# Designing a minibinder against a Dyadobacter HicB family nuclease

The target was an RNase H-like HicB family nuclease from Dyadobacter.

Target sequence: MSHIEMNILGEAGNDLLDRLKLLPHEVVGTLRIFSGQQGEYWVGIIPSLNVSGYGENEVDAFEALKENLDTFFEDLFQLSEAERGIAMANIGWKTEKTFPKKFSNSYVDEQKVLKNFDHPEQVKKSILQTA

Starting binder sequence: SRRFGYEGFFLMHLDRLRFLRRFGGSKKSFLNTLRFIMLLMEDHPEISRILERLYEAVENDEASDEEIERYIDELEEVFIRSQ

Structure prediction before any mutation:
């Protein structure tokens, strides 16, 4: 796994699930990002994977988040396919029971995440698409 | 005073450290996660001291898997005690 394209979109959908399909040559899916000011720094977090980034501003935080997410996938793909499944299940991901069956999903409890920010009302909700 | 955010983020990233240990995560991933936790807990002296010891031990390749696991358990215990 040498590189994963990541695009951050600025709108929330109606779907409360994060979704990932882990293929031998790509990662396809959508991940929710919660971001906002936390003390003197800006924080972005993907709660379904417990991956975060921080910086002096939103741009720096998102760049750090993307780098850390890329490293997360690099680590994950050092595992066998079977072990990757076990690792994702360990952090609460479940295989889709219906079509398409190759996706896994994770429920994101927005209110629980928002409570962790200094200013929950100012938290930005974004979607990160991988391709 | 008690602050929103860092309590939940602390536990969330402590779970991230356990994940990395169980599934063979890179030293880079482990240290990056530790830096984030250290930033969140900079105002908690006891936790900060444990984090600094763990960071140094991992950075210098001086900690066994068992020692790292003990550090993580200690961090959680101290945090829960301070609630």

All structures described here were modeled, and the effects on binding are estimates that have not been tested by experiment.

## Along the binder's first helix

The first mutant changed the binder's Phe9 to Trp. In the starting design, which served as the reference until a mutant outranked it, Phe9 packed against the target's Ile45, Asn116 and Phe117. Predicted affinity fell sharply. Trp9 kept those partners and also reached the target's Val43, so lost contact was not the explanation. The larger indole ring may have fitted poorly in a space suited to a phenyl ring.

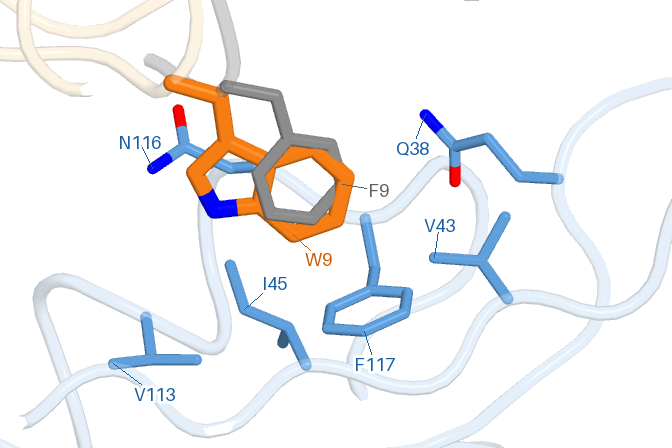
Phe9 to Trp, with the binder's old side chain in gray, its new one in orange, and target residues including Val43, Ile45, Asn116 and Phe117 in blue. In every panel, a dashed line is a polar contact in that particular model; the text goes by what most predictions agree on, which may be fewer bonds.

Farther along the helix, Arg22 was changed to Leu. The arginine had only grazed the target's Asn90. This mutant ranked lower than the reference. Leu22 made the same marginal contact, which left the result unexplained. Possibly a charged side chain suited this edge of the interface better than a hydrophobic one with little to bury itself against.

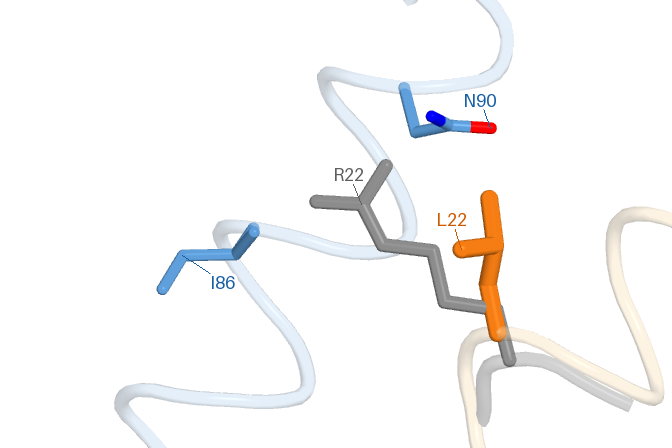
Arg22 to Leu, beside the target's Ile86 and Asn90.

The next edit, Phe9 to Asn, replaced the ring that lay against the target's Ile45, Asn116 and Phe117. It was predicted to destabilize the complex severely, and the binder could no longer be placed reliably on the target. A short, polar amide probably could not cover the nonpolar surface of Ile45 and Phe117.

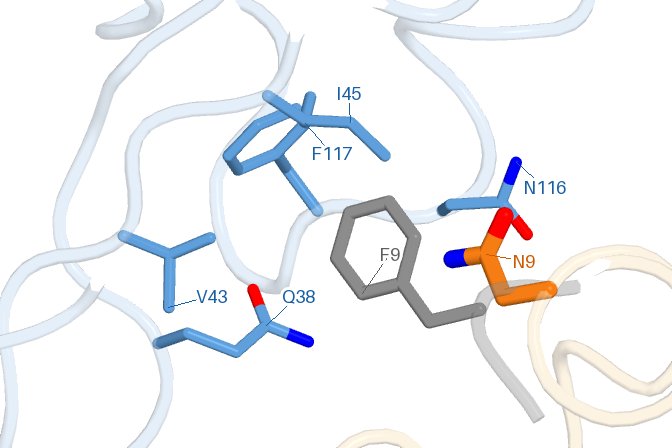
Phe9 to Asn, with the mutant laid onto the earlier design's pose near the target's Ile45, Asn116 and Phe117.

Phe23 to Arg altered the far end of the helix, where the phenylalanine rested on the target's Leu79, Ile86, Ala87 and Asn90. The edit was expected to reduce affinity greatly. No dependable binding pose emerged. The likely problem was the loss of a well-fitting ring, compounded by placing a charge on a mostly hydrophobic patch.

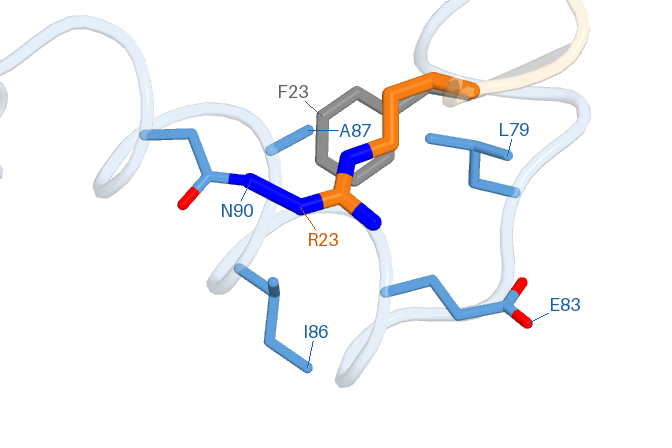
Arg in place of the binder's Phe23, among the target's Leu79, Ile86, Ala87 and Asn90.

The binder's Met12 was then changed to Phe. The methionine had packed against the target's Ile45 and Asn50, with a backbone hydrogen bond to Asn50 as well. Predicted affinity fell. Phe12 still touched Ile45 but lost both interactions with Asn50, suggesting that a rigid, bulky ring settled against this strand less easily than a flexible chain.

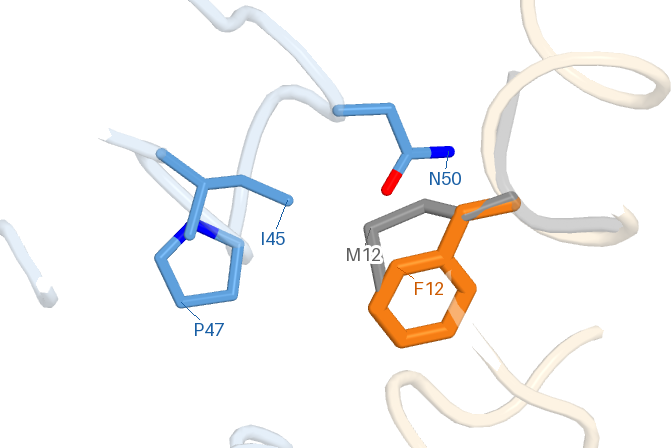
Met12 to Phe, near the target's Ile45, Pro47 and Asn50.

Phe19 to Tyr added a hydroxyl to a ring that contacted the target's Phe72, Ala87 and Ile91. The edit was predicted to be tolerated, with no clear gain, and Phe19 was kept. Tyr19 packed against the same residues. The site apparently had room for the hydroxyl but offered it no useful partner.

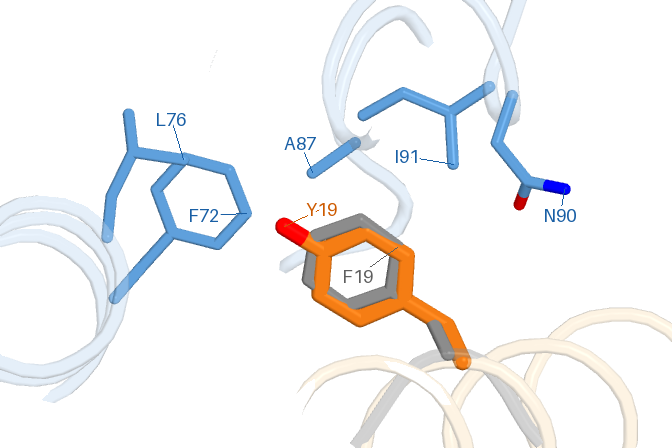
Phe19 to Tyr, with the target's Phe72, Ala87 and Ile91.

Arg22, with its glancing contact to the target's Asn90, was next changed to Lys. This mutant ranked about level with the reference and was not adopted. Lys22 also just brushed Asn90. Taken with the leucine result, this suggested that positive charge or polarity mattered more here than the exact side chain.

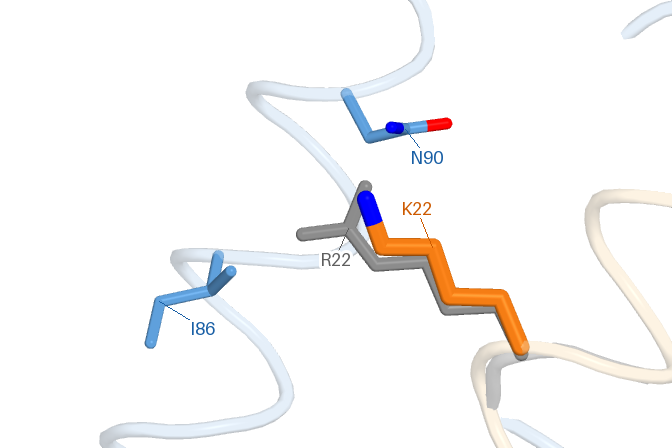
Arg22 to Lys, beside the target's Ile86 and Asn90.

Near the start of the helix, Tyr6 was changed to Asn. The tyrosine had made only faint contact with the target's Gln38 and Asn116. This edit was expected to enhance affinity, and the mutant became the reference. Asn6 formed a hydrogen bond to Gln38. Amides can both donate and accept hydrogen bonds, and the shorter side chain probably met this polar partner better than the large ring had.

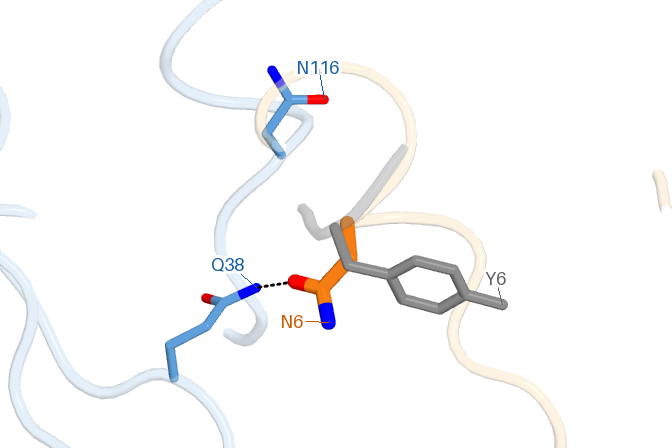
Tyr6 to Asn, next to the target's Gln38 and Asn116.

With Asn6 in place, Phe23 was changed to Asn. In this reference the ring lay on the target's Ile86, Ala87 and Asn90. Predicted affinity dropped steeply. Asn23 packed only on the target's Leu79. Elsewhere, the binder's Met12 regained a backbone hydrogen bond to Asn50 and its Arg16 picked up packing on Val51, while its Lys28 lost contact with Thr71. Those gains apparently could not make up for uncovering the patch around Ile86 and Ala87.

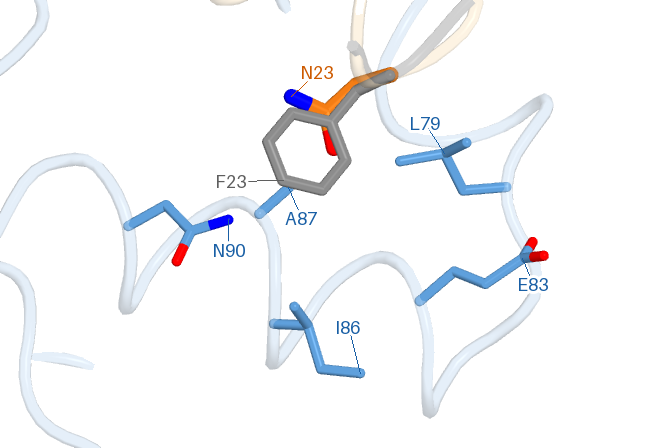
Phe23 to Asn, with the target's Leu79, Ile86, Ala87 and Asn90.

Phe23 to Leu put an aliphatic side chain in place of the same ring on the target's Ile86, Ala87 and Asn90. It was predicted to be highly damaging, and the modeled binding pose became uncertain. Since leucine is nonpolar, hydrophobicity alone seemed insufficient. The arginine, asparagine and leucine results together pointed to a need for the size and flat face of phenylalanine.

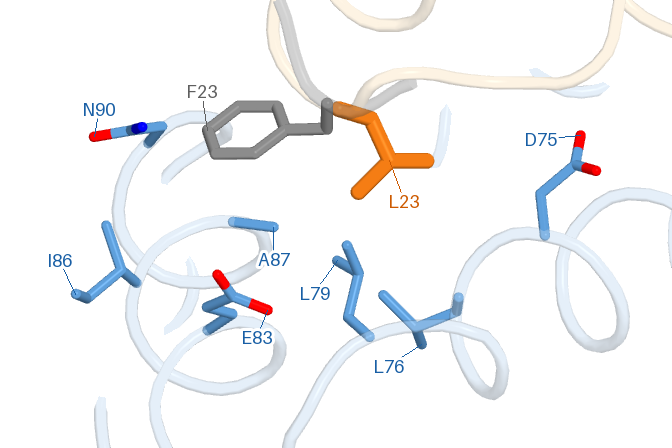
Leu in place of the binder's Phe23, near the target's Leu79, Ile86, Ala87 and Asn90.

Met12 to Gln replaced a side chain that now packed against the target's Pro47 and Asn50. Predicted affinity was essentially unchanged, so Met12 stayed. Gln12 only skimmed the target's Ile45, Asn50 and Asn116. Close packing at this position therefore seemed dispensable, and the earlier penalty for phenylalanine more likely reflected bulk or stiffness.

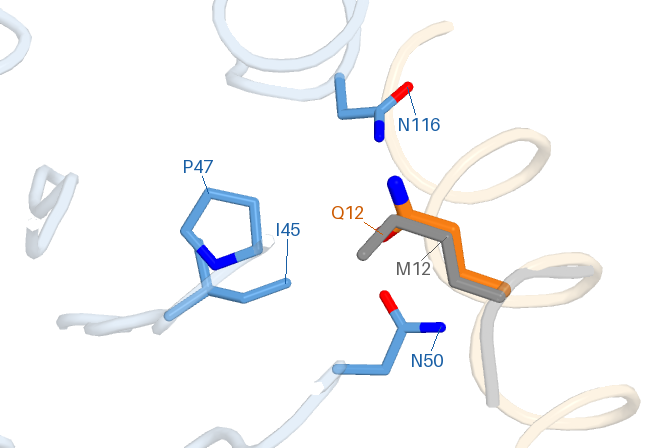
Met12 to Gln, near the target's Ile45, Pro47, Asn50 and Asn116.

## The second helix and the site around Phe9

In the binder's second helix, Asn32 was changed to Gln. The asparagine had scarcely reached Asn68 on a target helix. The edit was predicted to stabilize the complex, and it joined Asn6 in the reference. Gln32 hydrogen-bonded to the target's Asn68 and Thr71 and packed against both. The extra methylene probably carried the same amide chemistry far enough to engage them.

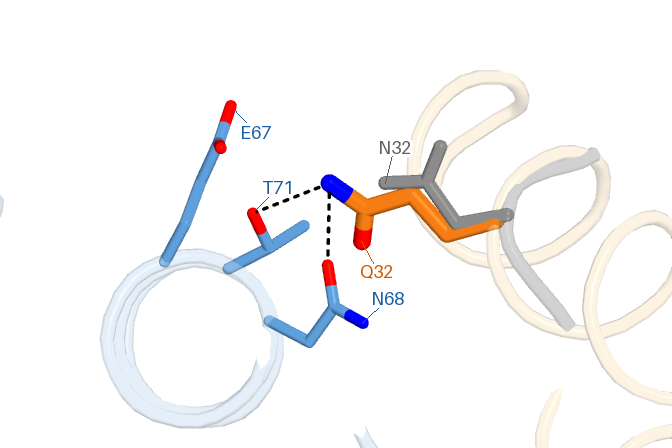
Asn32 to Gln, facing the target's Glu67, Asn68 and Thr71.

Back on the first helix, Phe9 was changed to Tyr. The phenylalanine now contacted the target's Gln38 as well as Ile45, Asn116 and Phe117. The mutant ranked far lower. Tyr9 packed on the target's Val113 and hydrogen-bonded to its backbone, and it kept its other partners except Gln38. However, the binder's Asn6 lost its hydrogen bond to Gln38, and its Arg16 lost contact with the target's Phe72. Accommodating the hydroxyl may have shifted the ring and its helix at a cost greater than the new bond could repay.

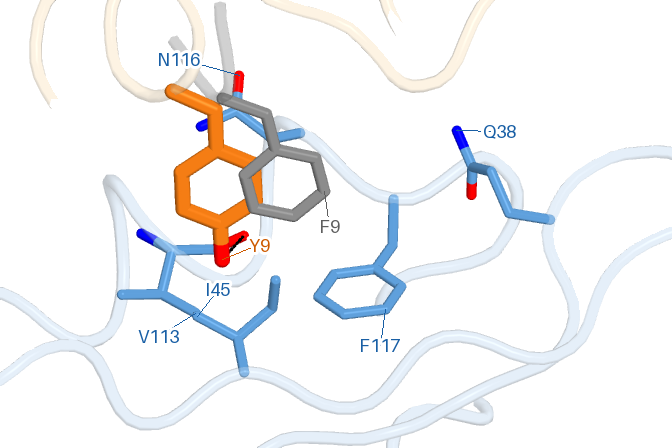
Phe9 to Tyr, among the target's Gln38, Ile45, Val113, Asn116 and Phe117.

Leu39 to Met changed a residue of the binder's second helix that lay against Tyr41 and Tyr54 on the target's strands. This edit was predicted to be advantageous and was carried forward with Asn6 and Gln32. Met39 packed on the same tyrosines, while the binder's Phe36 gained contact with the target's Gly53. Unbranched, flexible methionine, whose sulfur interacts well with aromatic rings, may have let the helix settle more closely onto the strands.

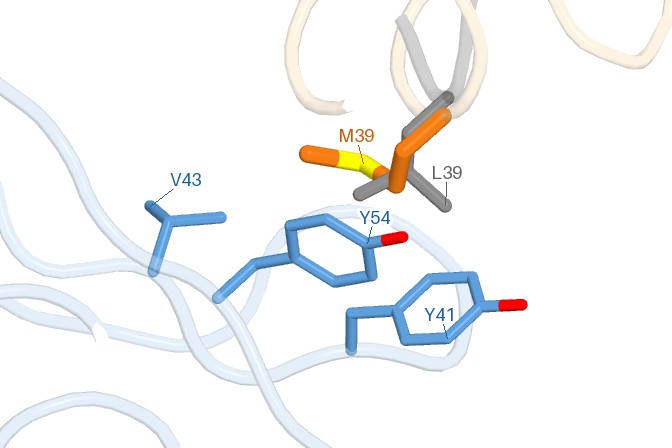
Leu39 to Met, with the target's Tyr41, Val43 and Tyr54.

## The fourth helix and the first

Ile80 to Glu introduced a charge in the binder's fourth helix, where the isoleucine had no persistent contact with the target. The edit was predicted to be neutral and was not retained. Glu80 made no lasting contact either, so the position was probably too far from the interface to matter.

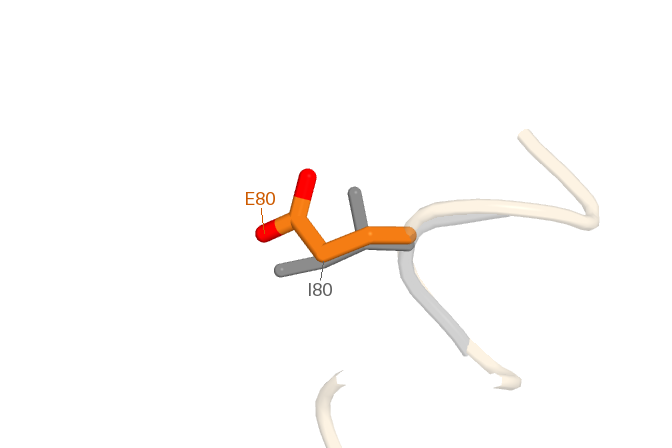
Ile80 to Glu, with no target residue close enough to be drawn.

Phe9 to Tyr was tried again, now in the reference containing Met39. Phe9 still packed on the target's Gln38, Ile45, Asn116 and Phe117. Predicted affinity fell, though less steeply than before. Tyr9 again hydrogen-bonded to the target's Val113 backbone and lost contact with Gln38, but this time the losses at the binder's Asn6 and Arg16 did not appear. That may explain the smaller penalty. In both backgrounds, the site seemed to fit the unsubstituted ring better.

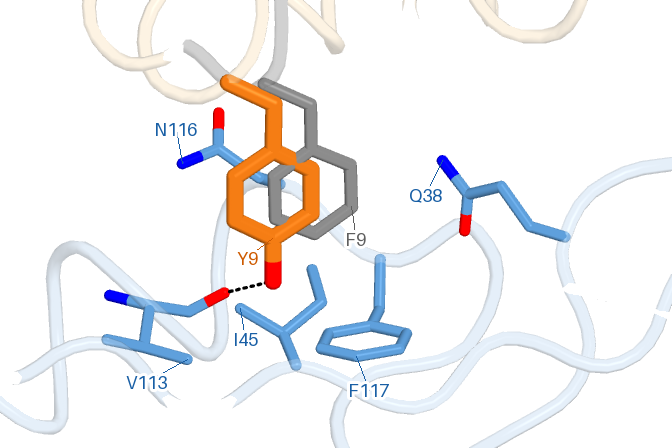
Tyr in place of the binder's Phe9, with the target's Gln38, Ile45, Val113, Asn116 and Phe117.

## The interface as a whole

The best design combined Tyr6 to Asn, Asn32 to Gln and Leu39 to Met. It ranked far higher than the starting design, and its interface was modeled with confidence.

Final binder sequence: SRRFGNEGFFLMHLDRLRFLRRFGGSKKSFLQTLRFIMMLMEDHPEISRILERLYEAVENDEASDEEIERYIDELEEVFIRSQ

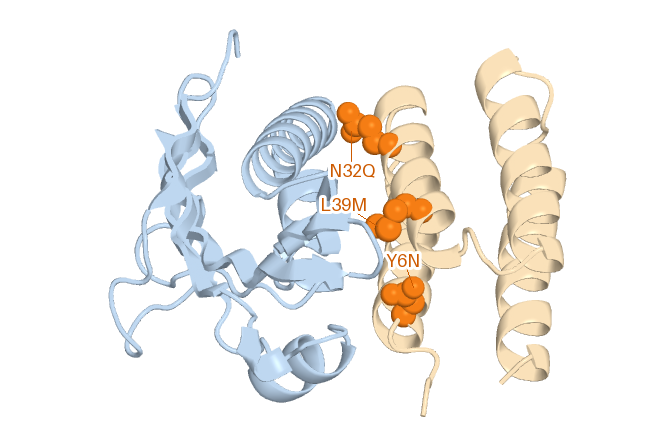
The final complex, with the target in pale blue, the binder in pale orange, and the side chains that differ from the start as orange spheres.

The predictions favored a binder anchored by phenylalanines toward either end of its first helix: Phe9 against the target's Ile45 and Phe117, and Phe23 against Ile86, Ala87 and Asn90. Between them, binder position 19 accepted Phe or Tyr, position 12 accepted flexible Met or Gln, and position 22 accepted Arg or Lys.

The predicted gains came from residues that better matched neighbors already close by. The favored choices were a short amide at binder position 6 for the target's Gln38, a longer amide at 32 for Asn68 and Thr71, and methionine at 39 for Tyr41 and Tyr54.

Other contacts were present in the final model but never tested by an edit. The binder's His13 hydrogen-bonded to the target's Ser52, and its Ser26 and Ser29 to Asp75. Its Arg16 packed on the target's Asn50 and Phe72, Lys28 on Thr71, and Phe36 across Val43, Ser52, Gly53 and Tyr54. The binder's Glu42 sat near the target's Glu40, a possible repulsion that also went untested.

The predictions argued against a bulky ring at binder position 12 and leucine at 22. Above all, they favored leaving Phe9 and Phe23 intact, since every replacement tried there lowered predicted affinity, even those that added a contact or a hydrogen bond.